# Design review: a nanobody against chromophore lyase CpcS/CpeS 1

The target is chromophore lyase CpcS/CpeS 1 from Paulinella chromatophora.

Target sequence: MYGYPVTTVFPPVSIEDFLSLSIGHWISLRSQFKCSSIDDNWHSSERGDIKLALGPSDNSNTRNLAISMGSQYAMKLEFFLDGRLQSENCIIGTWQIWPDGSLELSYHDANGNEQCERIWFMKTNLRLRSTVAFNQDGTLRQASFCSEIRRVTKHKL

Starting nanobody, numbered sequentially along the chain: EVQLVESGGGVVQPGGSLRLSCAASGFTFRRYDMSWVRQAPGKGPEWVSYISSDGSEKRYADSVKGRFTISRDNSKNTLYLQMNSLRPEDTALYYCAKPWHYFGSMLYDLSSQGTLVTVSS

Structure prediction before any mutation:
Amino acid sequence: MYGYPVTTVFPPVSIEDFLSLSIGHWISLRSQFKCSSIDDNWHSSERGDIKLALGPSDNSNTRNLAISMGSQYAMKLEFFLDGRLQSENCIIGTWQIWPDGSLELSYHDANGNEQCERIWFMKTNLRLRSTVAFNQDGTLRQASFCSEIRRVTKHKL
Amino acid sequence: EVQLVESGGGVVQPGGSLRLSCAASGFTFRRYDMSWVRQAPGKGPEWVSYISSDGSEKRYADSVKGRFTISRDNSKNTLYLQMNSLRPEDTALYYCAKPWHYFGSMLYDLSSQGTLVTVSS
Repeated sequence: MYGYPVTTVFPPVSIEDFLSLSIGHWISLRSQFKCSSIDDNWHSSERGDIKLALGPSDNSNTRNLAISMGSQYAMKLEFFLDGRLQSENCIIGTWQIWPDGSLELSYHDANGNEQCERIWFMKTNLRLRSTVAFNQDGTLRQASFCSEIRRVTKHKL
Repeated sequence: EVQLVESGGGVVQPGGSLRLSCAASGFTFRRYDMSWVRQAPGKGPEWVSYISSDGSEKRYADSVKGRFTISRDNSKNTLYLQMNSLRPEDTALYYCAKPWHYFGSMLYDLSSQGTLVTVSS
């Protein structure tokens, strides 16, 4: 029986490979800084347990990511092959893959606040994320940086 | 470990008022934004209200705007929701939650018990 080699160069250089490599359980450690907070409330640190899975797609022009935290419902994020980004059946922004294999997202939230996010795979089980958010007047609102580590189950020692 | 304990729910007539409380422990409460989320029977979770860590910014869902008021007391690690002019459609299990931003969305861990609000005549 022949094995089919996977010759994907690391880091991933296509959206398909990036999303496939993203699948799993991740511990996300975030440090975030708020520009308009008073005194010592300008910084916070937090941990998230995030599950990423490939979502079903009826459309050959999309690749879908299902995102959940804890025991709650999964949110769907749709990556159109033309660079559009959709959530909840609403186009929210754009994505692109850079030559270094990083994924950039540029989007607006429901309040019109602009966010720009960039994600690097440093190793198969380690990625970095930066996020910058702007107020509607274009001033800096918030910035954050994450390290994300894939959970390895105990049964795979 | 983050722990959030909701209280103050009950049965109330339409037009009535309730005040919900949320006691927080296991994290530095004053450094985090907080939200109220509700889940009606047979429906998915619905965001209700948000307050920034220092209390300077408050947001409300259109369905509750003008009737509900979010507040916090950072010295007591407590989040509040004052609910006035209650309607039957406000009937739900109410949770407080620390929002988590991921891929441009807010995710909530709703693993607490919540507090039940029933509005019926």

Every structure and binding outcome here comes from computation, not experiment.

## The central loop and its flanks

Round 1 mutates binder arginine 31 to leucine and tryptophan 100 to lysine. Predicted affinity declines from that of the starting design, which remains the current lead. Arg31 only grazes the target, but Trp100 lies across a broad patch including target Arg30, Glu46, Arg47, Ile50 and Met69. A flexible, charged lysine is probably a poor substitute for that ring, although the variant cannot be placed reliably enough to tell.

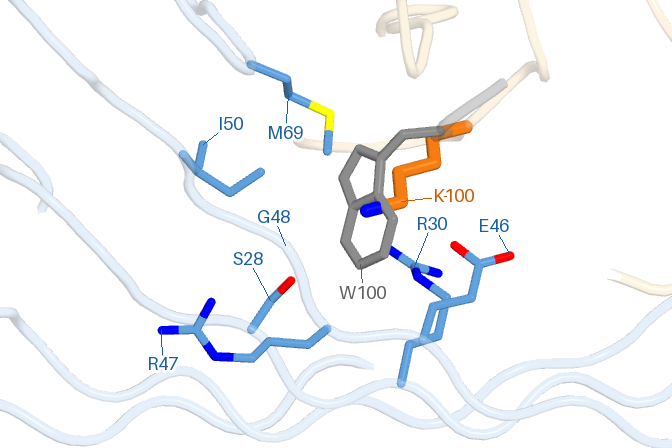
Tryptophan 100 to lysine near target Arg30, Glu46 and Met69, with the old side chain gray, the new one orange and target residues blue. The close-ups each come from a single predicted structure, whose polar contacts are dashed; the discussion ignores those that don't recur across predictions.

Round 2 changes arginine 30 to tyrosine, aspartate 54 to isoleucine and leucine 110 to asparagine. This variant is predicted to bind about as tightly as the current lead and is set aside. Binder position 30 loses its salt bridge to target Asp40, while Ile54 meets target Ile38 and Asn110 hydrogen-bonds to target Ser71. The nanobody shifts and its Tyr32 loses packing, so gains and losses may cancel.

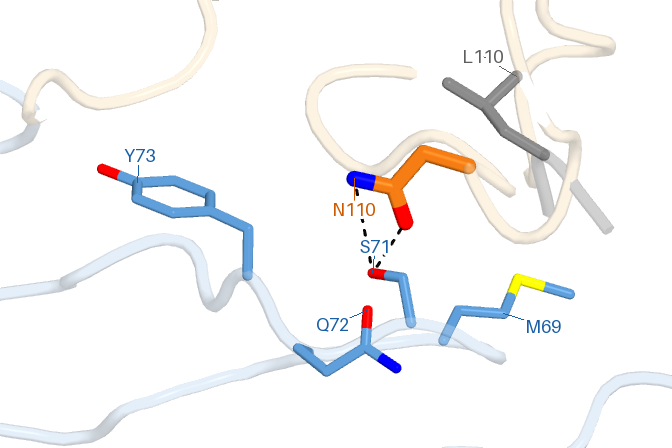
Leucine 110 to asparagine beside target Met69, Ser71, Gln72 and Tyr73.

Round 3 changes arginine 30 to glutamine, phenylalanine 103 to leucine and leucine 107 to isoleucine. Modelled binding is on par with the current lead, which stays. Binder Phe103 occupies a hydrophobic pocket formed by target Leu65, Ile67, Leu77, Leu105 and Ile119; leucine reaches only Ile67 and Leu77. Gln30 gives up the salt bridge, and Ile107 still rests against target Met69. Filling the pocket appears dispensable.

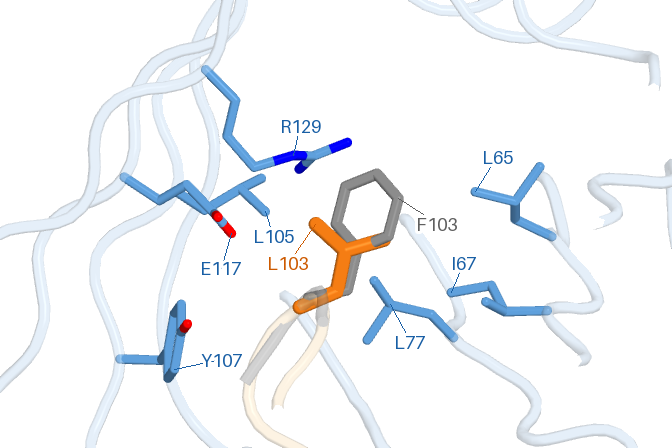
Phenylalanine 103 to leucine among target Leu65, Ile67, Leu77 and Leu105.

Round 4 changes histidine 101 to proline and phenylalanine 103 to glycine. The computed association is stronger, and this variant becomes the current lead. Pro101 keeps the backbone hydrogen bond to target Arg30 and adds packing against it. Gly103 exchanges the pocket contacts for a backbone hydrogen bond to target Glu117. Proline may stiffen the loop while glycine lets it turn, but their contributions cannot be separated.

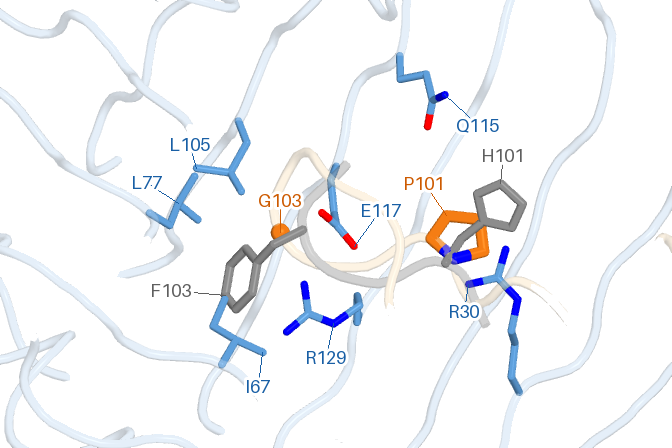
Histidine 101 to proline and phenylalanine 103 to glycine near target Arg30, Leu77 and Glu117.

Round 5 changes serine 53 to aspartate, tryptophan 100 to tyrosine and serine 105 to valine. The variant is predicted to bind better, and all three mutations carry forward. Asp53 turns a hydrogen bond with target Lys34 into a salt bridge. Tyr100 retains most of the tryptophan's packing and hydrogen-bonds to target Ser28. Val105 extends the serine's contact with target Met75 to Ile67 and Leu77, a nonpolar surface suited to valine. Any of these could contribute.

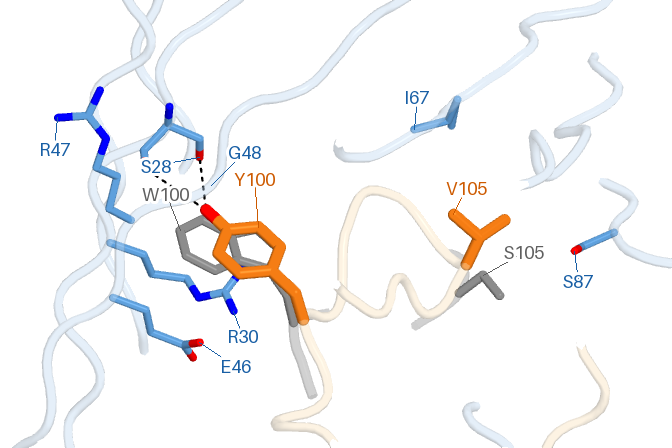
Tryptophan 100 to tyrosine and serine 105 to valine with target Ser28, Arg30, Glu46 and Ile67.

## The Lys34 edge and the aromatic center

Round 6 changes arginine 31 to methionine, serine 52 to asparagine and lysine 58 to threonine. The upshot is about the same predicted binding, so the current lead stands. Where Arg31 only skims the surface, Met31 lies against target Lys34, Asn41 and Trp42 and forms a backbone hydrogen bond to Lys34. Asn52 brushes target Arg141, and position 58 has no lasting contact. Binder Asp33 loses its salt bridge to Lys34, possibly offsetting the new packing.

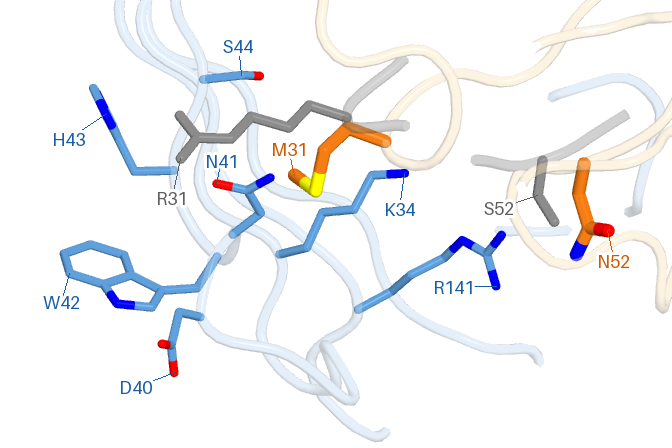
Arginine 31 to methionine and serine 52 to asparagine with target Lys34, Asn41, Trp42 and Arg141.

Round 7 changes aspartate 53 to serine, tyrosine 100 to histidine and tyrosine 102 to leucine. Predicted affinity falls far below the current lead's, and no dependable binding geometry emerges. In the lead, Tyr102 sits against target Ile50 and Ile67 while hydrogen-bonding to Arg127, Arg129 and Glu148. Leucine cannot offer that mixed chemistry, but losing the charge at 53 and the tyrosine at 100 may matter too.

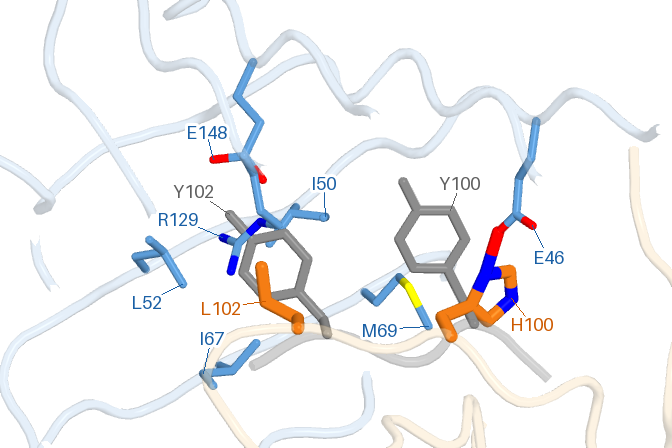
Tyrosine 100 to histidine and tyrosine 102 to leucine near target Ile50, Arg129 and Glu148.

Round 8 changes arginine 30 to tyrosine, proline 101 to tyrosine and leucine 107 to threonine. This variant is expected to bind less tightly than the current lead. Binder position 30 loses its hydrogen bonds to target Asn41, while Tyr101 preserves the backbone bond to target Arg30. Leu107 spans target Ile67, Ser68, Met69 and Met75; threonine packs against Met69 alone and hydrogen-bonds to the Ile67 backbone. Reduced nonpolar coverage is one plausible cost.

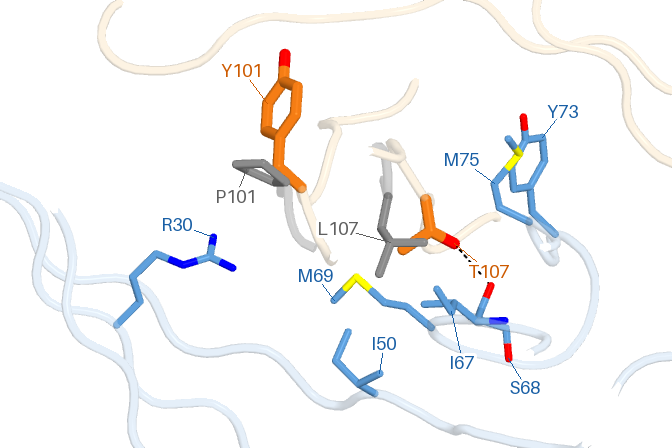
Proline 101 to tyrosine and leucine 107 to threonine with target Arg30, Ile67, Met69 and Met75.

Round 9 changes tyrosine 100 to phenylalanine, proline 101 to aspartate and glycine 103 to phenylalanine. Modelled binding is worse than the current lead's. Phe100 lacks the hydroxyl and loses the bond to target Ser28. Asp101 hydrogen-bonds to target Gln115 but sits near the binder's own Asp109, where repulsion is likely. Phe103 refills the pocket, while salt bridges from binder Asp33 and Glu57 disappear.

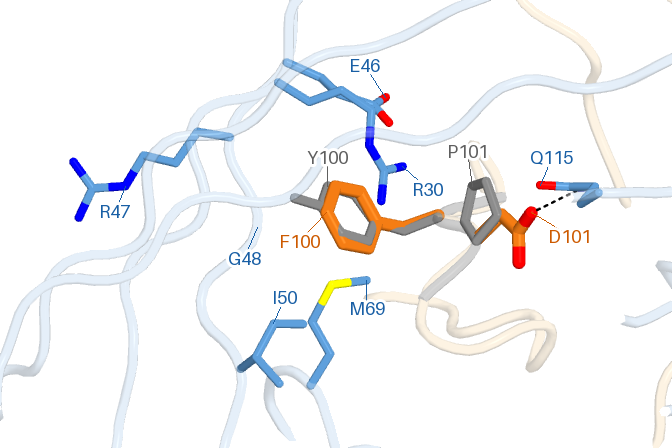
Tyrosine 100 to phenylalanine and proline 101 to aspartate near target Arg30, Glu46 and Gln115.

Round 10 changes arginine 31 to methionine and serine 52 to asparagine. The computed association is weaker than in the current lead. Met31 again meets target Asn41 and Trp42, and Asn52 has no stable partner. As in round 6, binder Asp33 loses target Lys34, and binder Tyr32 loses its bond to the target Ser45 backbone. The two variants differ only at position 58, and the contacts do not explain why threonine there fares better.

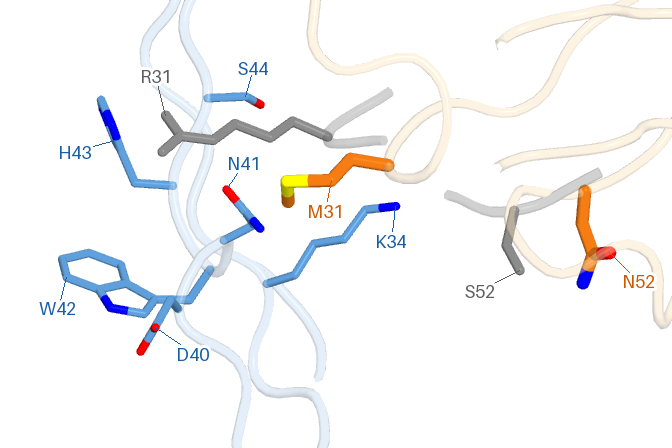
Arginine 31 to methionine and serine 52 to asparagine with target Lys34, Asn41 and Trp42.

Round 11 changes tyrosine 32 to asparagine, tyrosine 100 to glutamine and proline 101 to threonine. The variant is predicted to bind far worse than the current lead. Asn32 loses the tyrosine's hold on target Ser44 and Ser45, Gln100 keeps only target Met69, and Thr101 drops the backbone bond to target Arg30. Smaller polar side chains seem unable to replace the broad faces of the rings.

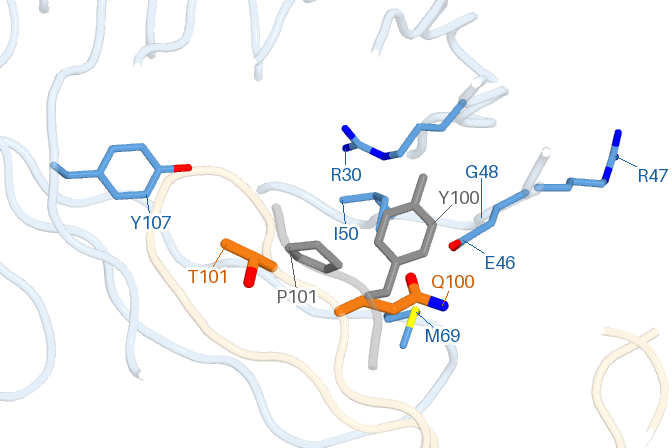
Tyrosine 100 to glutamine and proline 101 to threonine near target Arg30, Ile50 and Met69.

## The hydrophobic pocket

Round 12 changes tyrosine 32 to serine, tyrosine 100 to glutamate and glycine 103 to phenylalanine. The result is worse predicted binding, and the current lead stays. Ser32 merely brushes target Lys34. Glu100 forms a salt bridge with target Arg30, but approaches the like-charged target Glu46 and sheds most of the ring's packing. Phe103 fills the pocket extensively, apparently without making up for those losses.

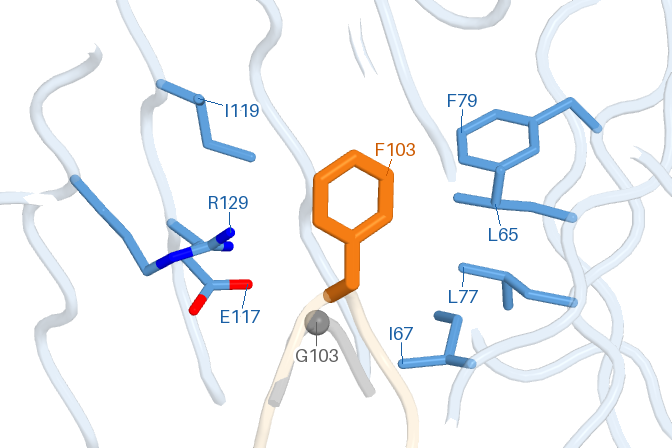
Glycine 103 to phenylalanine among target Leu65, Ile67, Leu77, Phe79 and Ile119.

Round 13 changes aspartate 53 to serine, proline 101 to tryptophan and glycine 103 to phenylalanine. Predicted affinity declines from the current lead's. Trp101 keeps the backbone bond and reaches target Ala110, and Phe103 occupies the pocket again. However, Ser53 loses the salt bridge to target Lys34, and binder Tyr32 releases target Ser44 and Ser45. The added bulk may unsettle the contacts along that edge.

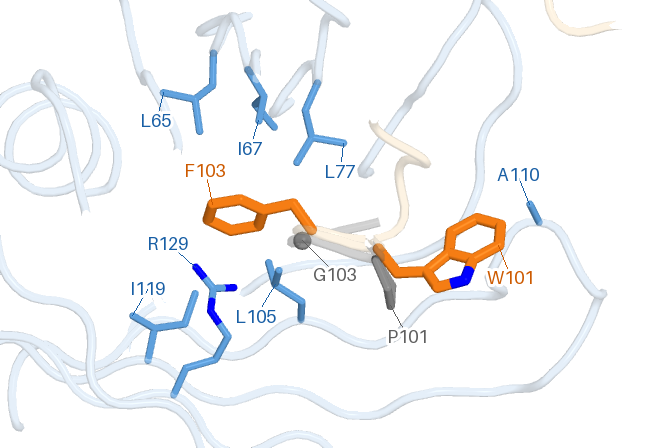
Proline 101 to tryptophan and glycine 103 to phenylalanine with target Leu77, Leu105, Ala110 and Ile119.

## The target loop around Trp42

Round 14 changes arginine 31 to methionine, tyrosine 50 to aspartate and serine 52 to asparagine. This variant is predicted to bind slightly more tightly and becomes the current lead. Met31 replaces arginine's glancing contacts with packing along target Asn41, Trp42, His43 and Ser44, plus a backbone bond to Lys34. Only Asp50 distinguishes this design from round 10, so it makes the difference in this background. Neither tyrosine nor aspartate at 50 holds a steady target contact here, suggesting an indirect effect.

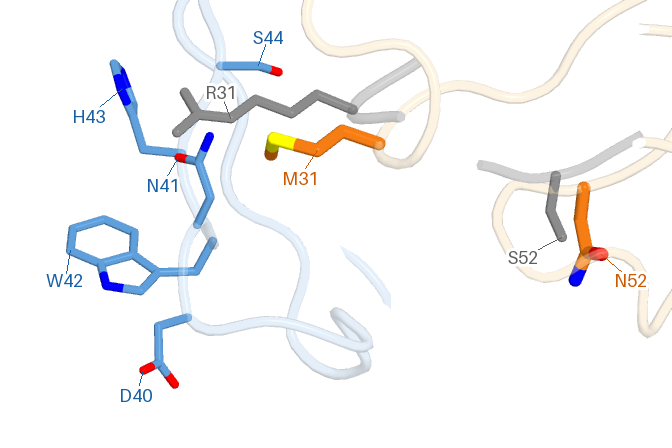
Arginine 31 to methionine and serine 52 to asparagine with target Asn41, Trp42, His43 and Ser44.

## The whole interface

The round 14 design is the best overall, with far better predicted binding than the start and a moderately confident interface model. It carries Met31, Asp50, Asn52, Asp53, Tyr100, Pro101, Gly103 and Val105.

Final sequence: EVQLVESGGGVVQPGGSLRLSCAASGFTFRMYDMSWVRQAPGKGPEWVSDINDDGSEKRYADSVKGRFTISRDNSKNTLYLQMNSLRPEDTALYYCAKPYPYGGVMLYDLSSQGTLVTVSS

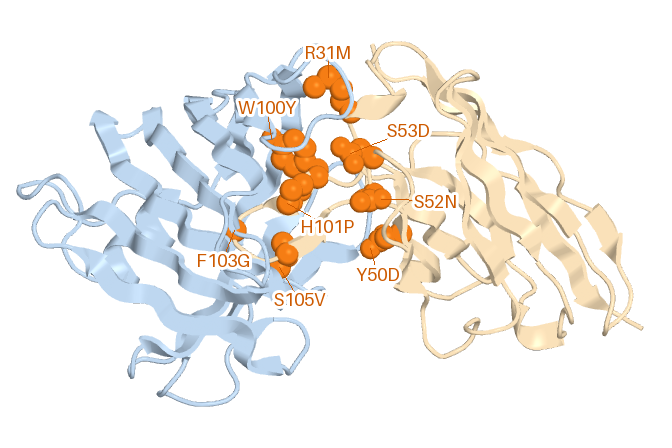
The final complex, with the target pale blue, the binder pale orange and side chains that differ from the start as orange spheres.

The predictions favor a central binder loop with tyrosines at 100 and 102, combining ring packing with hydrogen bonds to target Ser28 and to target Arg127, Arg129 and Glu148. They favor Pro101 paired with Gly103, and aliphatic side chains at 105 and 107 against target Ile67 and Met75.

Around that loop, the favored design places Tyr32 against target Ser44, and Met31, accompanied by Asp50 and Asn52, along target Asn41 to Ser44. Complementary charges complete the interface: binder Arg30, Asp53, Glu57 and Lys98 pair with target Asp39, Lys34, Arg141 and Glu46, respectively.

The predictions disfavor variants that remove the rings at 32, 100 or 102, put threonine at 107 or give up Asp53, and no variant that restores Phe103 improves on the lead. Because these mutations come in groups, each single-position preference remains an inference.